Researcher: The target is bacterial glutathione S-transferase GST-6.0: MSITLHHVPFSRSFRVLWLLEELGLSAQIVMHSIRAGTMRQPDMRALSPAGRVPALEIDGMCLFESGAIVEYLAETHPEAGLAALPGTPDRARYLQMVHFAETQASLLEQLNMSHVFLRDPAQASPTVIKLTTMRLHATLGALESLLGDQEFLLAQGFSAADIMMGFNLFAAPYYVDLAEFPKLCAYRDRIAARPAYVAARAKDGEQEFYTQDFYPVPEGA
The starting nanobody is: QVQLVESGGGLVQPGGSLRLSCAASGFPGVMASFKSMGWFRQAPGQGLEAVAAINKDGDSTYYADSVKGRFTISRDNSKNTLYLQMNSLRAEDTAVYYCAALRLSDGRPPRPLLYWGQGTLVTVSS

Here is the predicted structure of the unmutated complex.
């Protein structure tokens, strides 16, 4: 089986990189750069129509959407126990958490656009930043409550839902201080302690877009 | 200032054993600051392979399928040392072996920081 992952360091494609390590699957990693515009190349657009990562080449097909890729790989490798298959007690919560992780990641992407990717920072909308940050904060509060005293998001244990959400917990602190969410801090630490996580970070690469440790809501917003 | 130094590599015949060590330094208790650690290897012309990894407390481990049952990872936080016991060595285990450790940086946000050793060569040959 030949697997190729199109990847940008510190982006949502890390979810797939990490899942591949949790599954023990070897893959060729093709590095892309937002700054260099490598995802706009014609051959990349043939694989990922919107020019986005992750894109996964597997068995003569190409998949995009990190959530779809994560679910597909988890379901086609059921021996790893990372999917909640249809008819199992955790199935509904698994679907909820996978999709909730995308809702949260979309808010993070909006904040990335406003704080990081604008060529002229003066064109950012302080009001949109404030509202988006408030929504992100609300999702973190909801996640703290939904996690509760569990080690991972599903009763069955670590799953692909944690792959999806775990990425967010390393991105969110650029915009919201996690110190007020102690259960999420402990959860993040449990994720970082996973042996496959260090294997994934070893292959991630250097990020090219954050220039500050924290991006506050502008004054007067 | 955090450093990882591997030792214990060398030439060994097939079926033999070696024990690799990775000494962590920088400050007292540096080993306990790592959330996870691992051994990685790279054979000539090959990509990096995760061989074994271990969490902070030593109660969760990972092994590549190619080494399961033959290799054992362990850590001794009081000696700031990570180990890899390699038994029943095969020619395909020939590689440079690297120690790596992950910690979360102090501050806001906590960032994953990955530290690497320089590597130690293991050659399995008649």
């Amino acid at each position: 089986m030949s697997i190729t992952l199109h990847h940008v360091p510190f982006s949502r494609s890390f979810r797939v990189l990490w899942l591949l390590e949790e599954l023990g699957l070897s893959a060729q990693i093709v590095m892309h750069s937002i700054r260099a515009g490598t995802m706009r190349q014609p051959d990349m657009r043939a694989l990922s129509p919107a020019g986005r990562v992750p894109a996964l080449e597997i068995d003569g097909m190409c998949l995009f959407e990190s959530g779809a890729i994560v679910e597909y790989l988890a379901e086609t490798h059921p021996e790893a126990g990372l999917a909640a298959l249809p008819g199992t007690p955790d199935r509904a919560r698994y679907l909820q958490m996978v999709h909730f992780a995308e809702t949260q990641a979309s808010l993070l992407e909006q904040l990335n656009m406003s704080h990081v990717f604008l060529r002229d920072p003066a064109q950012a909308s302080p009001t949109v930043i404030k509202l988006t940050t408030m929504r992100l904060h609300a999702t973190l509060g909801a996640l703290e409550s939904l996690l509760g005293d569990q080690e991972f998001l599903l009763a069955q244990g670590f799953s692909a839902a944690d792959i999806m959400m775990g990425f967010n917990l390393f991105a969110a602190p650029y915009y919201v201080d996690l110190a007020e969410f102690p259960k999420l801090c402990a959860y993040r630490d449990r994720i970082a302690a996973r042996p496959a996580y260090v294997a994934a970070r070893a292959k991630d690469g250097e990020q090219e877009f954050y220039t500050q440790d924290f991006y506050p809501v502008p004054e007067g917003a | 200032q955090v450093q990882l130094v591997e030792s214990g590599g060398g030439l060994v015949q097939p079926g033999g054993s070696l024990r690799l060590s990775c000494a962590a330094s920088g400050f007292p208790g540096v080993m306990a600051s790592f959330k996870s650690m691992g051994w990685f290897r790279q054979a000539p012309g090959q990509g990096l392979e995760a061989v074994a990894a271990i969490n902070k407390d030593g109660d969760s481990t990972y092994y590549a399928d190619s080494v399961k049952g033959r290799f054992t990872i362990s850590r001794d936080n009081s000696k700031n040392t990570l180990y890899l016991q390699m038994n029943s060595l095969r020619a395909e285990d020939t590689a440079v072996y690297y120690c790596a450790a992950l910690r979360l940086s102090d501050g806001r946000p906590p960032r994953p920081l990955l530290y690497w050793g320089q590597g130690t060569l293991v050659t399995v040959s008649s």

Modeller: All structures and binding outcomes here come from computed models of the complex, not from measurements.

Researcher: With each chain numbered sequentially, what does I54F/R108M do to the binder?

Modeller: I54 in CDR2 grazes target P195, and R108 in CDR3 forms a salt bridge with target D177. The variant ranks far worse, so the start remains the parent sequence. No reliable binding arrangement emerges. Losing the charge pair may matter, but so may the bulkier phenylalanine.

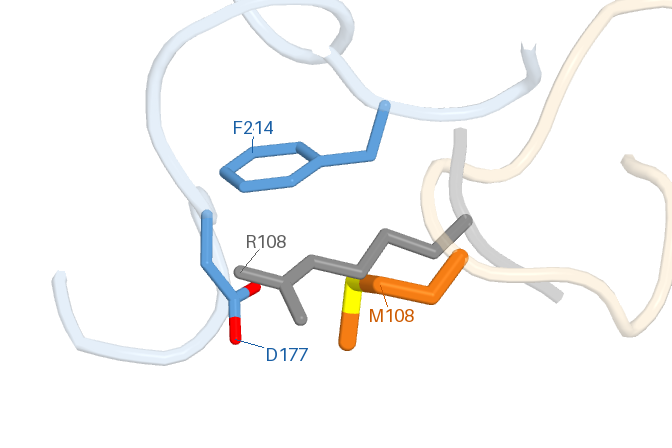
R108M near target D177 and F214, with the old side chain gray, the new one orange and target residues blue. Throughout, dashed lines are the polar contacts of just the one model drawn; only those that persist from model to model count as bonds in the text.

Researcher: What about P112I?

Modeller: P112 in CDR3 rests against target F170 and R201. Isoleucine outperforms it in silico and is carried forward. It keeps both partners, while binder L102 reaches target R201 and binder R111 hydrogen-bonds to the backbone of target D213. Replacing the rigid proline may let the loop settle better.

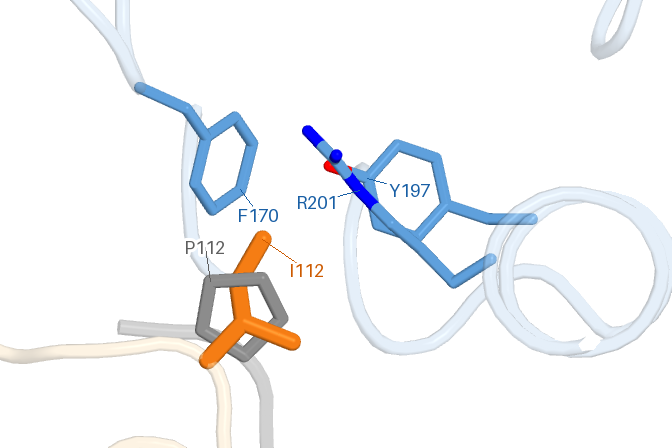
P112I with target F170, Y197 and R201.

Researcher: And K56V/S60D in CDR2?

Modeller: K56 has no stable partner on the target, and S60 lies against target P195. This pair ranks better and joins the parent sequence. V56 stays unengaged and D60 still meets P195, so the contacts don't explain the gain.

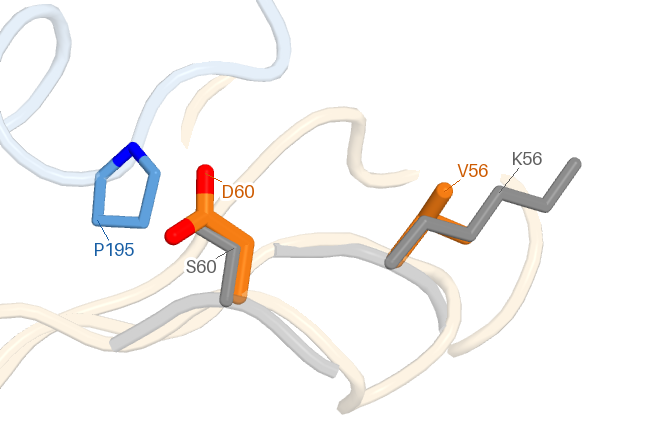
S60D and K56V with target P195.

Researcher: How does S36L/R111Y fare?

Modeller: S36 in CDR1 hydrogen-bonds to the backbone of target A192 and touches A193 and V198. R111 in CDR3 contacts target Y174 and D213. The variant underperforms heavily and is dropped. The binder shifts: L36 retains only A193, Y111 turns to target F170, R188 and D189, and binder K35 loses its salt bridge to D189. Leucine may be too large, though either mutation could drive the shift.

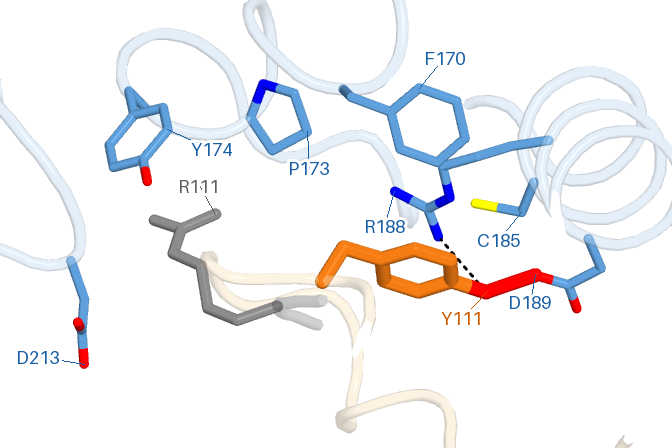
R111Y among target F170, Y174, R188, D189 and D213.

Researcher: What happens with D106E/G107E?

Modeller: Neither CDR3 residue engages the target consistently. The variant ranks better and becomes the parent sequence. E106 finds no partner, and E107 sits near target D213, where like charges should repel, so the reason is unclear.

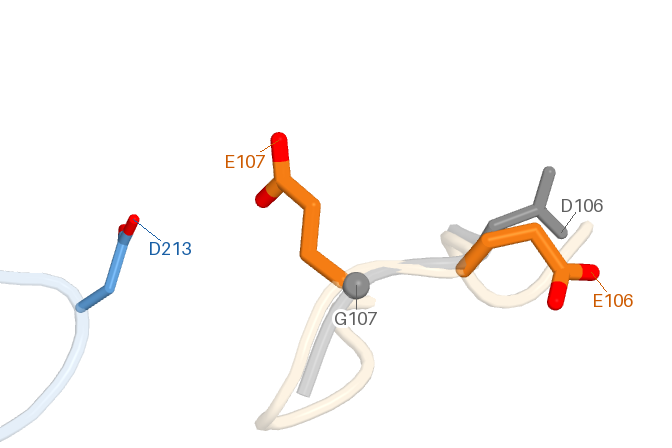
G107E and D106E with target D213.

Researcher: And K35I alone?

Modeller: K35 in CDR1 lies along target D189, A192 and A193, pairing its charge with D189. Isoleucine ranks far worse, so lysine stays. I35 touches only A192, and binder L102 and L104 also lose contacts. A short, branched hydrocarbon probably cannot replace lysine's reach and charge along this helix.

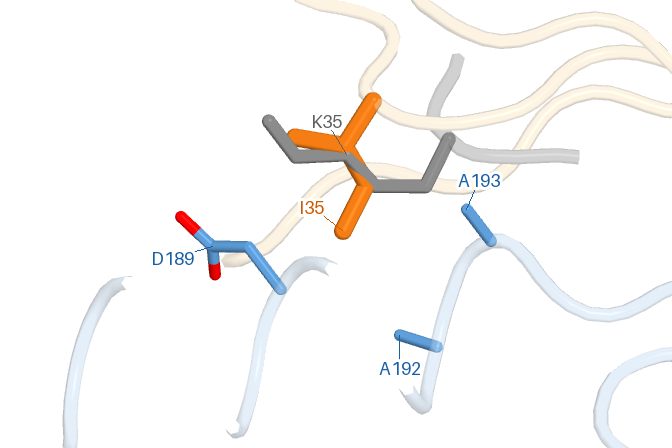
K35I beside target D189, A192 and A193.

Researcher: What does Y62R/I112V do?

Modeller: Y62 in CDR2 hydrogen-bonds to target E21 and leans on P195 and A199, while binder I112 meets target F170 and R201. The ranking is essentially level, and the parent sequence stands. R62 forms a salt bridge with E21 and keeps P195, and V112 preserves isoleucine's partners. Both may be adequate substitutes, or their effects may cancel.

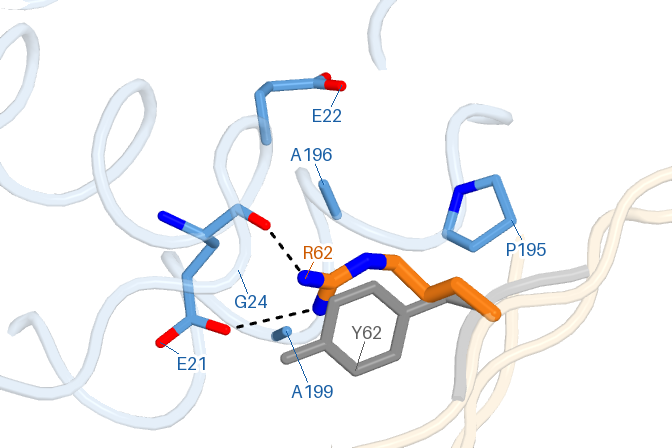
Y62R with target E21, P195, A196 and A199.

Researcher: How about S36T/Y62H?

Modeller: Binder S36 hydrogen-bonds to the target backbone at A192, and binder Y62 to target E21. This variant underperforms by a wide margin and is set aside. T36 still bonds to the backbone, now at A193 too, but H62 keeps only target P195. The lost E21 bond or threonine's extra methyl could be responsible.

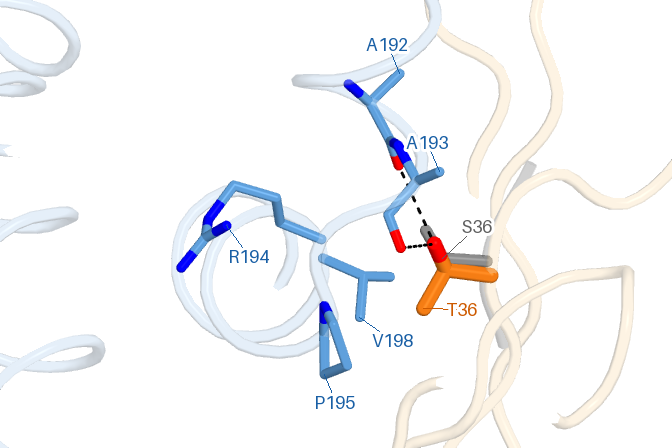
S36T against target A192, A193 and V198.

Researcher: And K35L/A53V?

Modeller: K35 supplies the salt bridge to target D189, and A53 in CDR2 touches target P195. The pair ranks far worse and is discarded. L35 and V53 still touch those respective partners, but the charge pair is gone, as is binder S36's backbone bond. That fits a need for lysine, although valine may add crowding.

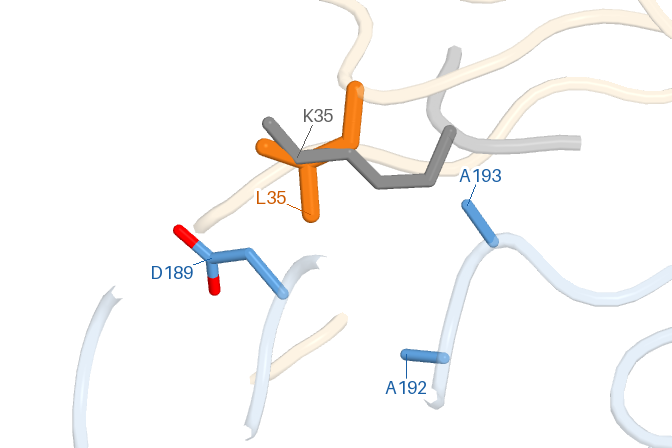
K35L with target D189, A192 and A193.

Researcher: What comes of S36L/R108K?

Modeller: S36 sits against target A192, A193 and V198, and R108 pairs with target D177. The variant falls far below the parent sequence in silico and isn't kept. Its placement is too uncertain to read contacts from. Since lysine preserves the charge, I suspect the leucine, but it isn't isolated here.

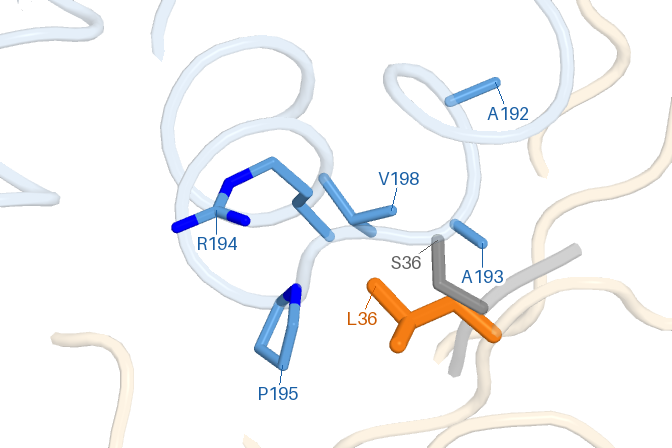
S36L near target A192, A193 and V198.

Researcher: What about M31L in CDR1?

Modeller: M31 makes no lasting contact with the target. The variant ranks about the same, and methionine stays. Leucine is equally unengaged, which probably explains the indifference.

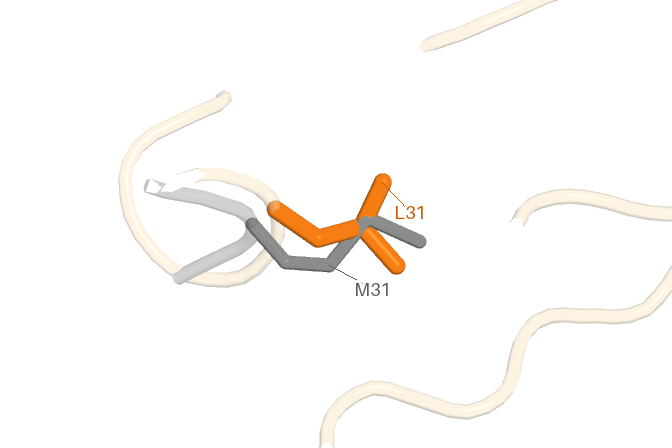
M31L, with no target residue close enough to draw.

Researcher: And L104F/R108K in CDR3?

Modeller: L104 touches target D189 and A192, and R108 has its salt bridge to target D177. The variant underperforms, leaving the parent sequence unchanged. F104 adds target F170 and R188, but K108 holds on to nothing. Lysine may be a poor substitute for arginine's longer, broader side chain, or the ring may fit awkwardly despite touching more.

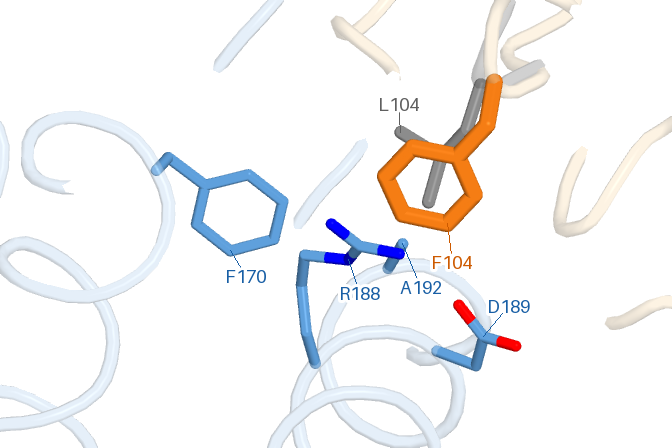
L104F among target F170, R188, D189 and A192.

Researcher: How does T61L/S105D do?

Modeller: T61 in CDR2 only brushes target P195, and S105 in CDR3 has no regular partner. This variant outperforms the parent sequence and replaces it. The new residues engage no further, but their neighbours rearrange. Binder L104 reaches target F170, the backbone of binder P109 hydrogen-bonds to target R188, and binder R108 meets target D213. Binder E107 also stops crowding D213 with like charge, so the benefit may be indirect.

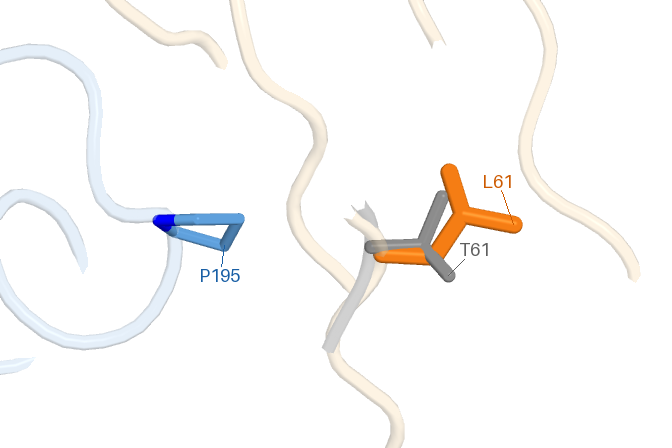
T61L beside target P195.

Researcher: What about S36G/Y62N?

Modeller: S36 and Y62 hydrogen-bond to target A192 and E21, respectively. The variant ranks worse and isn't adopted. G36 merely skims target V198, N62 rests on target P195 and A196, and binder K35 loses its salt bridge. The missing polar links probably contribute, though the two mutations can't be separated.

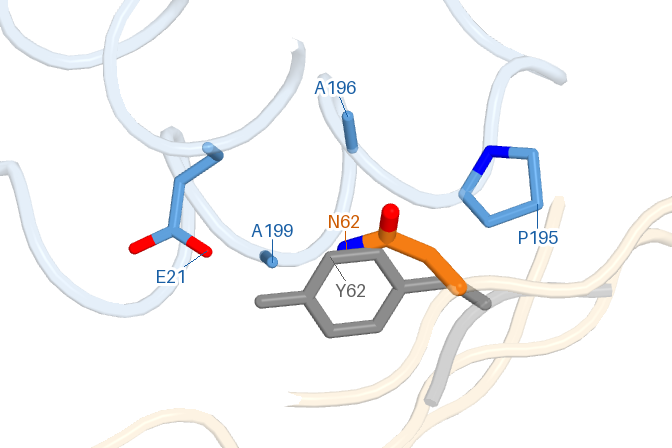
Y62N with target E21, P195, A196 and A199.

Researcher: And K35M/L104I?

Modeller: K35 spans target D189, A192 and A193, and L104 touches target F170 and A192. The pair underperforms in silico and is left out. M35 covers the same residues as lysine without the salt bridge. I104 adds target R188, which gains a salt bridge to binder E106 but loses its bond to binder P109. Shape alone seems insufficient at position 35, though the CDR3 changes may also cost something.

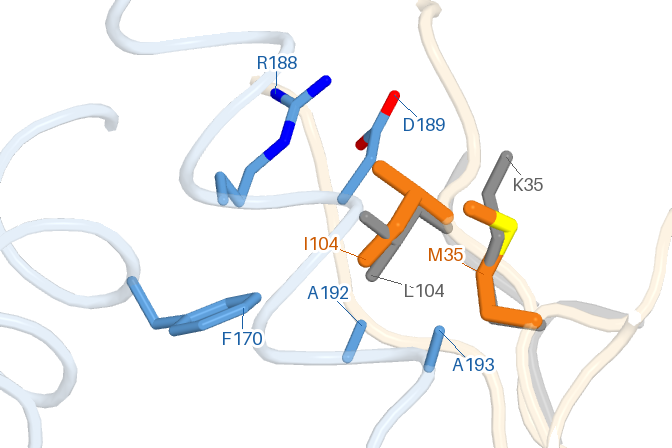
K35M and L104I with target F170, R188, D189, A192 and A193.

Researcher: Which design is best overall?

Modeller: The one carrying K56V/S60D/T61L/S105D/D106E/G107E/P112I, which ranks far better than the start and has a confidently predicted interface: QVQLVESGGGLVQPGGSLRLSCAASGFPGVMASFKSMGWFRQAPGQGLEAVAAINVDGDDLYYADSVKGRFTISRDNSKNTLYLQMNSLRAEDTAVYYCAALRLDEERPPRILLYWGQGTLVTVSS

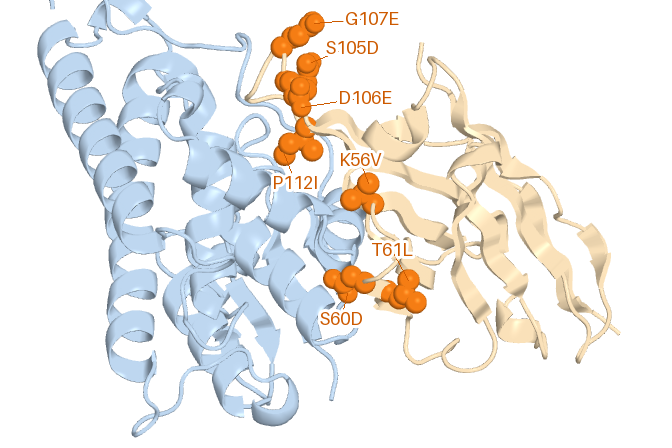
The final complex, with the target pale blue, the binder pale orange and side chains that differ from the start as orange spheres.

Researcher: What does this target want from a binder?

Modeller: The predictions favor a long, positive side chain at binder position 35, facing target D189. That is the clearest lesson, since K35I is a single mutation. Paired mutations suggest keeping a small serine at 36 for the backbone of target A192, and a residue at 62 that reaches target E21, such as tyrosine or arginine.

In CDR3, the predictions favor a branched hydrophobe at 112 against target F170 and R201. The best design also keeps leucines at 102 and 104 on the target's helices and arginines at 108 and 111 by target D213, while framework F40, L48, A50 and W116 cover the patch at target A199 and A202. Acidic residues at binder 105 to 107 accompany gains, without direct contacts to explain them.

The changes to avoid, on these predictions, are removing the charge at 35 and, less certainly, resizing serine 36, shortening residue 62 or replacing either CDR3 arginine at 108 and 111.